Editing a nanobody against a nuclear transport factor 2 family protein

The target is a nuclear transport factor 2 family protein from Dechloromonas agitata.

Target sequence: MPDQPTTRFNPEAQSLWDHVTHRWSLARDHDAAAIRPLLHPASVGWDMNSPLPHDREAAVQSVAGDSPRVIEHALKPLSVRVYDHSVGVAHDTYTATRGAEGSGARQITGKWSEVYLGRKGTWLMINVSGKPDVDAERERNP

Starting nanobody, numbered sequentially along the chain: QVQLQESGGGLVQPGGSLRLSCAASGTTISNRIMGWYRQAPGKERELVASIYSAGRSYYAESVEGRFTISRDNVKNTLYLQMNSLKPEDTAMYYCRDYKTRSWGQGTQVTVSS

Co-folded model of the target and the binder:
């Protein structure tokens, strides 16, 4: 039996999902230089553990930060929709295992809503908002 | 063991063309999100192009219309066709497999008159 569920999207929604997956892989790898051109200059993000949303530069700096190494991650689509060939909305869960392999590794899961503009066959993020689970705070304060 | 091996770089005059190859072993790259990066001396590494699982591609604005990313599933090889090359394209070029987090060792492209 296959051990991974198959989610079928029409081609346009699949293009969006591939782009979402690509961006999260870049974030996992702390690849801030590759992330920057994927964000609209006026993009807004919001980690809802924070009281205020943040701008593109803050998002890029967050990717470039000295966060613990990500050992592995998993992304699960909950809803992927494309409107008028121009606006993409993805809802997903993102799980990351961080820390040194085999010693103190911690798993963090969050739920995210992401909004993209379609431009010339690709996507540009305009919003990402979400919140890590309550378990993420316990991992930060062992 | 996953290995990515780039080739096809070299010295070329402005306006010329090169095709880079990235042969993969120890993993199958079909339906994989893969990318080409470049790094010029004194500059940060930048993403040049990515190919998605459905065959769609992303291109950095600086190379759109001039470069084409593609893949041959039979040969398990990723390609970057580079046309209308400019001196600003001079860099070490690397391929990347995002699933395994693997990099190749790079191939040098030098564009000069």
């Amino acid at each position: 039996m296959p051990d991974q569920p198959t989610t079928r999207f029409n081609p346009e929604a699949q293009s969006l999902w591939d782009h979402v997956t690509h961006r999260w892989s870049l974030a996992r790898d702390h690849d801030a230089a590759a992330i920057r051109p994927l964000l609209h200059p006026a993009s807004v993000g919001w980690d809802m553990n924070s009281p205020l949303p943040h701008d593109r530069e803050a998002a890029v700096q967050s990717v470039a930060g000295d966060s613990p190494r990500v050992i592995e991650h998993a992304l699960k689509p909950l809803s992927v929709r494309v409107y008028d060939h121009s606006v993409g909305v993805a809802h997903d869960t993102y799980t990351a295992t961080r820390g040194a392999e085999g010693s103190g590794a911690r798993q963090i899961t969050g739920k995210w809503s992401e909004v993209y503009l379609g431009r010339k066959g690709t996507w540009l993020m305009i919003n990402v908002s979400g919140k890590p689970d309550v378990d993420a705070e316990r991992e930060r304060n062992p | 063991q996953v290995q990515l091996q780039e080739s096809g770089g070299g010295l070329v005059q402005p306006g010329g063309s090169l095709r880079l190859s990235c042969a993969a072993s120890g993993t199958t790259i079909s339906n994989r999100i893969m990318g080409w990066y470049r790094q010029a001396p004194g500059k940060e590494r930048e993403l040049v192009a990515s190919i998605y699982s459905a065959g769609r591609s992303y291109y950095a604005e600086s190379v759109e219309g001039r470069f084409t990313i593609s893949r041959d599933n039979v040969k398990n090889t990723l390609y970057l066709q580079m046309n209308s090359l400019k001196p600003e394209d001079t860099a070490m070029y690397y391929c990347r497999d995002y699933k395994t987090r693997s990099w190749g060792q790079g191939t040098q492209v030098t564009v000069s008159s």

Every structure here, and every gain or loss in binding, is a computed estimate rather than a measurement.

If S50K+R56K goes into the binder, is the predicted complex more or less stable? Far less stable, so the starting design remains the current lead. In the binder's CDR2, S50 rests against target H22 and hydrogen-bonds to it, while R56 touches target S15. The mutant cannot be placed reliably on the target. A long, charged lysine may not fit where serine sits, but the two edits cannot be judged separately.

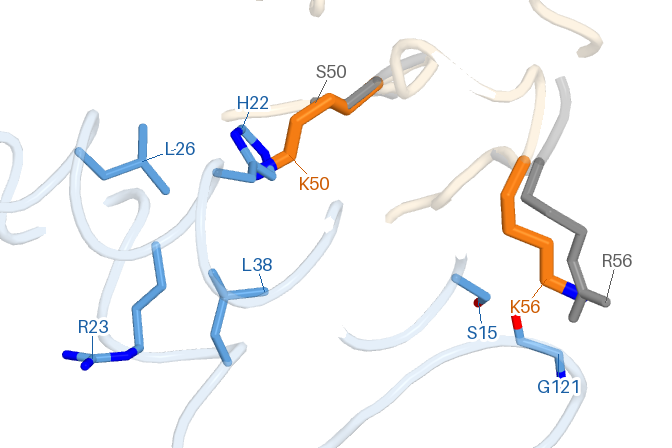
S50K+R56K laid onto the earlier pose, with old side chains gray, new ones orange and target residues, including S15 and H22, blue. In every panel, a dashed line is a polar contact in that particular model; the discussion ignores those that don't recur across predictions.

Would R101K help or hurt the modelled interaction? It hurts badly. R101, in the binder's CDR3, forms a salt bridge with target D29, lies against target R28 despite their like charges, and hydrogen-bonds to the target backbone at V70 and I71. With lysine, no dependable binding arrangement emerges. The charge is kept, which suggests that arginine's flat group of hydrogen-bond donors matters too.

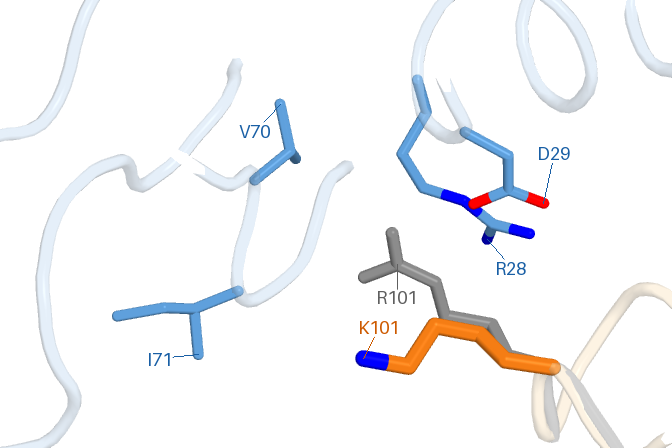
R101K laid onto the earlier pose, beside target R28, D29, V70 and I71.

What happens to predicted affinity when Y98Q+R101V is introduced? It falls steeply, and the binder's placement becomes uncertain. In CDR3, Y98 covers target H22, S25 and L26 and makes a backbone hydrogen bond to target R28. Glutamine gives up the ring, and valine cannot form the salt bridge to target D29. Either loss could contribute.

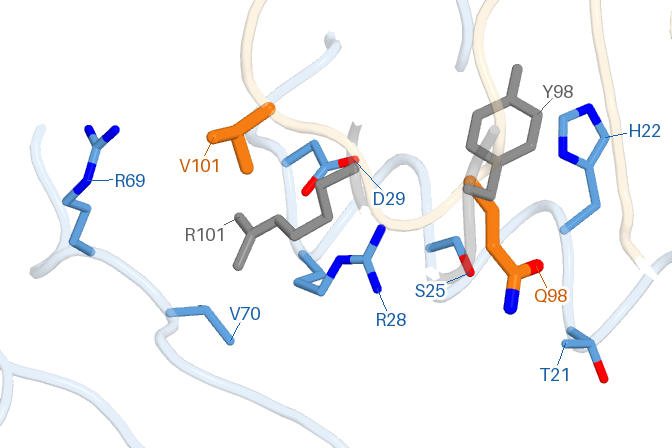
Y98Q+R101V laid onto the earlier pose, near target H22, S25, R28 and D29.

Is Y52F+A54S tolerated without loss of predicted affinity? Yes, and it even improves, making this mutant the current lead. In CDR2, F52 keeps a ring against target D18 and H22 but loses tyrosine's contact and hydrogen bond with target H19. S54 hydrogen-bonds to target D18, where alanine made a backbone bond. Binder Y58 gains contact with target H22, while D18 loses its contact with binder I33 and its backbone bond with binder S53. The serine hydroxyl may suit the acidic D18, though neither edit can take the credit alone.

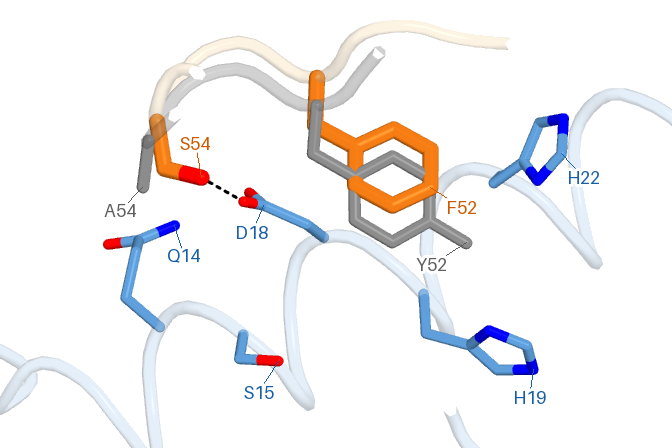
Y52F+A54S with target Q14, S15, D18, H19 and H22.

R101L: good idea or bad idea for binding? Bad idea; predicted binding drops far below that of the current lead, with no clear docking position. Leucine offers hydrophobic bulk but cannot reproduce arginine's bonds to target D29 and the V70 backbone, probably leaving those polar groups without a partner.

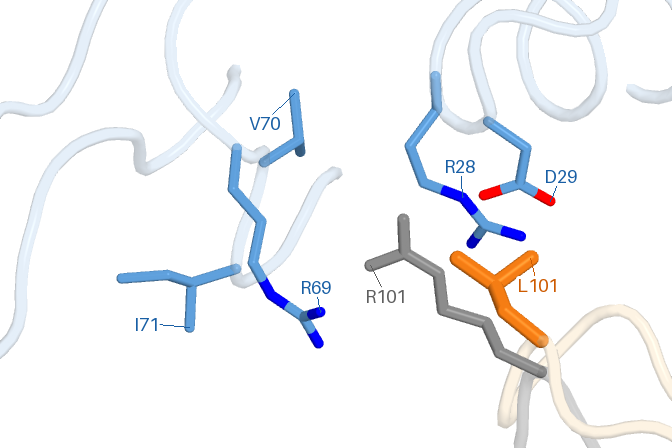
R101L laid onto the earlier pose, near target R28, D29 and V70.

Is the R101A mutant expected to bind more tightly or more loosely than the current lead? Much more loosely, and its position on the target is unresolved. Alanine removes nearly all of the side chain that meets target R28, D29 and V70. Since it is too small to crowd anything, lost interactions are the likelier cause.

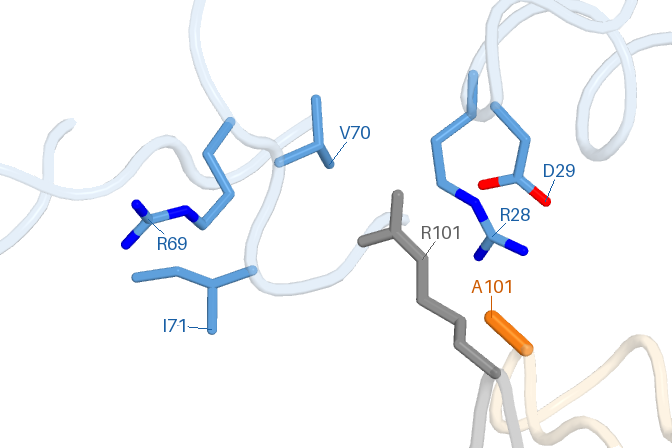
R101A with target R28, D29, R69, V70 and I71.

With F52M in the binder, is the computed complex more or less stable? Much less stable, with no trustworthy geometry to inspect. Methionine is hydrophobic but flexible, and it may be a poor substitute for the flat, rigid ring that F52 lays against target D18 and H22.

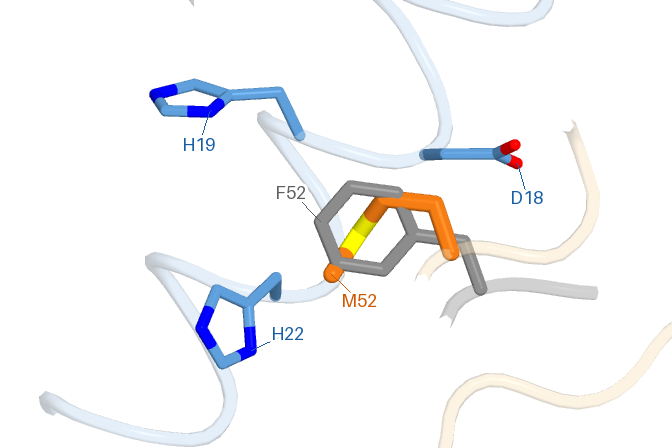
F52M with target D18, H19 and H22.

Would S54N help or hurt the interaction? It is predicted to hurt greatly. Binder S54 hydrogen-bonds to target D18, and asparagine could in principle do the same, yet the mutant finds no convincing fit. Perhaps the larger amide cannot place its donor where the short hydroxyl sits.

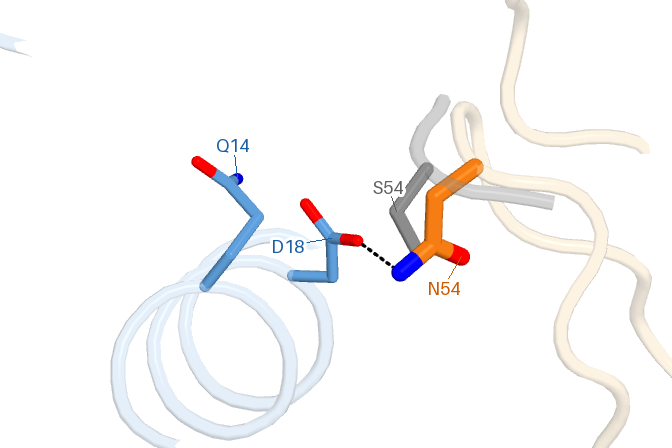
S54N with target Q14 and D18.

What happens to computed affinity with F52I+S53D? It falls sharply, leaving the binding mode in doubt. Branched isoleucine replaces the ring against target D18 and H22. Binder S53, which hydrogen-bonds to that same D18, becomes an acid that may repel it. Poor shape and like charges are both plausible causes.

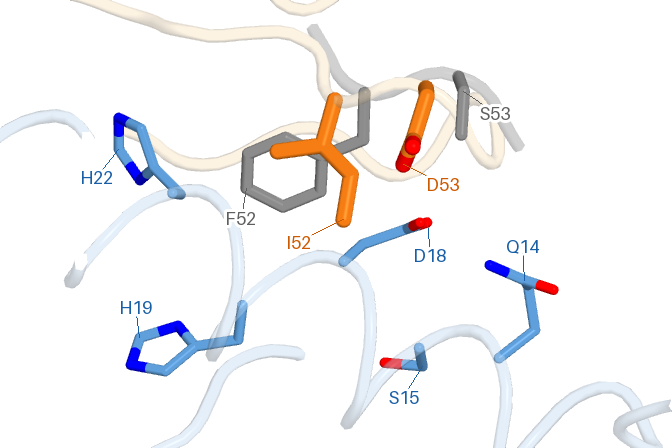
F52I+S53D laid onto the earlier pose, near target D18, H19 and H22.

Is S50Y tolerated without loss of affinity? No, a great deal of predicted affinity is lost, and the mutant has no well-defined seat on the target. Tyrosine keeps a hydroxyl but carries it far beyond the point where serine bonds to target H22. Together with the earlier lysine mutant, this suggests little spare room at binder position 50.

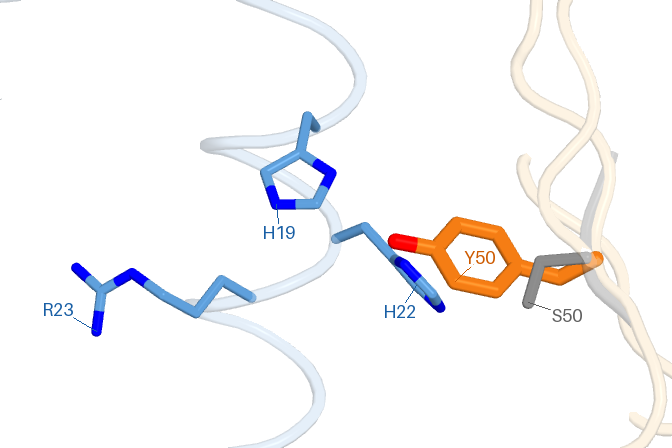
S50Y laid onto the earlier pose, beside target H19, H22 and R23.

S54E+Y98F: good idea or bad idea? Bad idea; modelled binding drops heavily, and the new contacts cannot be trusted. Glutamate puts a negative charge where serine bonds to target D18, while phenylalanine removes only the hydroxyl from the ring against target H22, S25 and L26. Repulsion seems the likelier problem, but this pair alone cannot establish that.

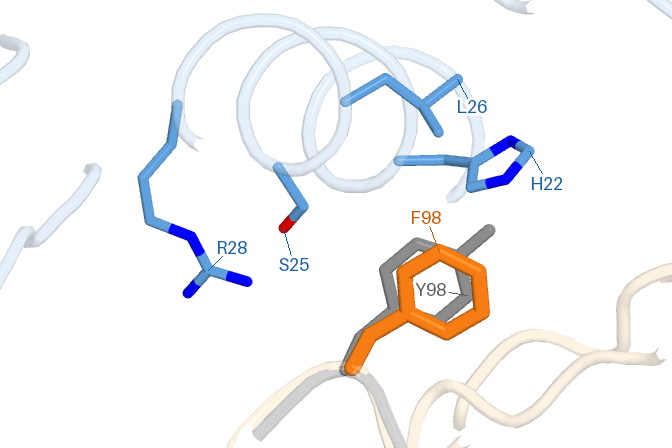
The Y98F edit laid onto the earlier pose, beside target H22, S25, L26 and R28.

Could you tell me whether R101W is predicted to bind more tightly or more loosely than the current lead? Far more loosely, with no settled orientation. Tryptophan is large and flat and can donate a hydrogen bond, but it has no charge to pair with target D29. Bulk apparently cannot stand in for arginine's chemistry.

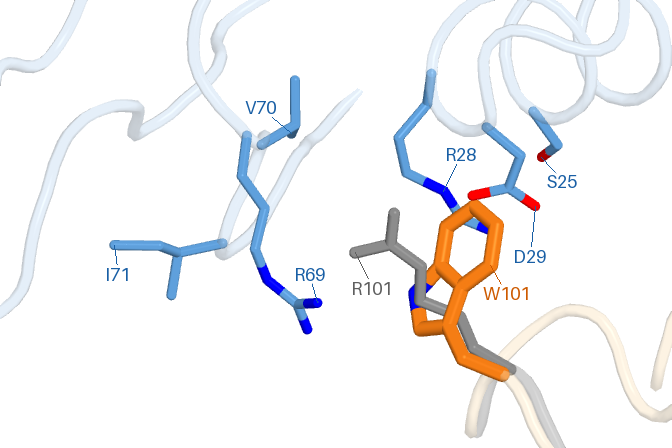
R101W laid onto the earlier pose, near target R28, D29 and V70.

If I33S goes into the binder, is the modelled complex more or less stable? Less stable, though the setback is milder than the earlier ones. I33, in CDR1, leans on target T21 and H22, whereas serine keeps no lasting contact. Binder Y98 also loses touch with target L26, so isoleucine's bulk may support the surrounding fit.

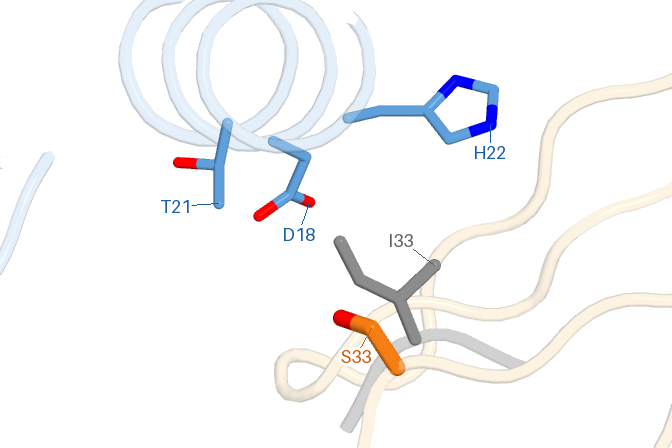
I33S with target D18, T21 and H22.

Would R56N help or hurt the predicted interaction? It helps greatly, and R56N joins Y52F+A54S in the current lead. Arginine at this CDR2 position rests against target S15, while asparagine hydrogen-bonds to target D18. A short, well-placed donor seems to serve better than a long, flexible side chain whose charge finds no partner on the target.

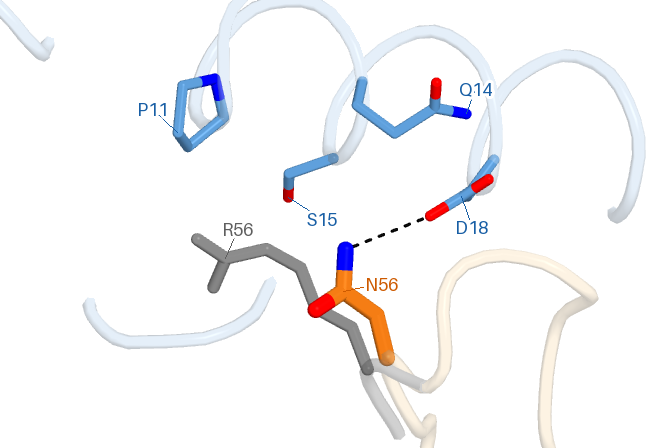
R56N with target P11, Q14, S15 and D18.

What happens to predicted affinity when Y98F is introduced alone? It rises, and the edit is carried into the current lead. F98 touches target H22, S25 and L26 and keeps the backbone bond to target R28, just as tyrosine does, so the contacts do not explain the gain. The result points to S54E as the trouble in S54E+Y98F, although that mutant also lacks R56N.

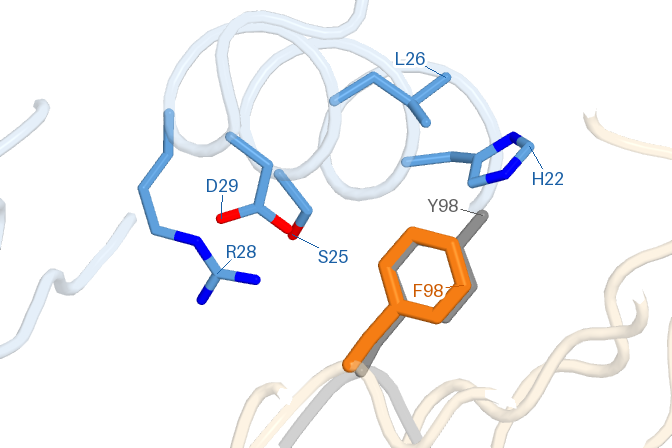
Y98F with target H22, S25, L26, R28 and D29.

Is Y58G tolerated without loss of computed affinity? No, the loss is large. In CDR2, Y58 spans target H22 and L38, and glycine holds on to neither. A salt bridge appears between binder K99 and target D3, but it apparently cannot make up for the missing ring.

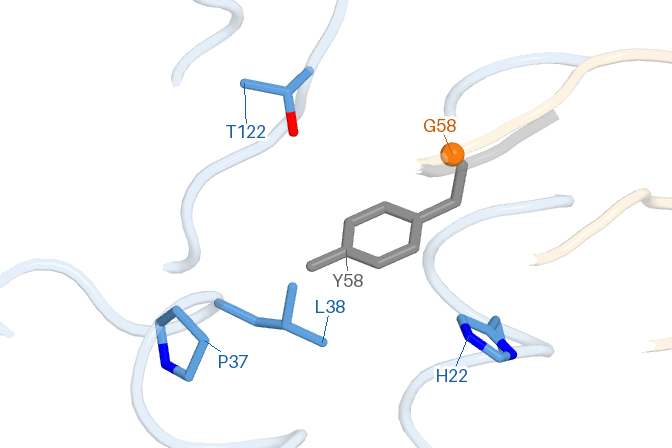
Y58G with target H22, P37, L38 and T122.

S54A+N56G: good idea or bad idea for binding? Bad idea; predicted binding falls far short of the current lead. A54 still touches target Q14, but a backbone bond replaces serine's hydrogen bond to target D18. G56 loses asparagine's bond to D18 and makes no consistent contact. A poorer hold on that aspartate is a likely cause, and glycine may also loosen the loop.

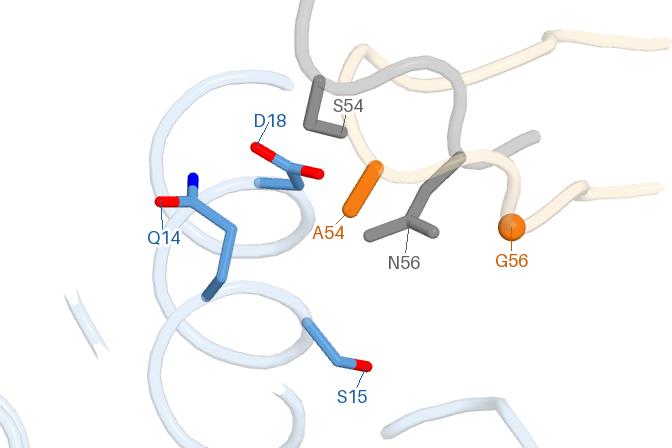
S54A+N56G with target Q14, S15 and D18.

The best design overall carries Y52F+A54S+R56N+Y98F. It is predicted to bind far better than the starting nanobody, and its interface is modelled with confidence.

Final sequence: QVQLQESGGGLVQPGGSLRLSCAASGTTISNRIMGWYRQAPGKERELVASIFSSGNSYYAESVEGRFTISRDNVKNTLYLQMNSLKPEDTAMYYCRDFKTRSWGQGTQVTVSS

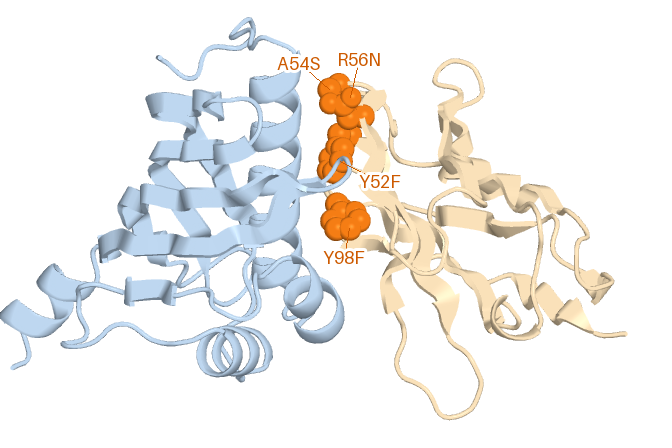
The whole final complex, with the target pale blue, the binder pale orange and side chains that differ from the start as orange spheres.

What does this target want from a binder? Around target D18, the predictions favor short, neutral hydrogen-bond donors: serine at binder position 54 and asparagine at 56. The choice is specific, since asparagine at 54 fares poorly. Around target H22, they favor a small serine at binder position 50 amid larger side chains: isoleucine at 33, phenylalanine at 52 and 98, and tyrosine at 58.

At target D29, they favor binder R101, which combines a salt bridge with a hydrogen bond to the target's V70 backbone. No replacement tried comes close, even lysine. Binder R96 also pairs with D29, while in the framework Y37 bonds to target D31 and L47 touches target L26 and A34, though no edit tests these positions.

The predictions argue against replacing binder R101, enlarging S50, trimming I33 or removing the rings at 52 and 58. Acids at binder positions 53 and 54, close to target D18, also look unfavorable, although that evidence comes only from paired edits.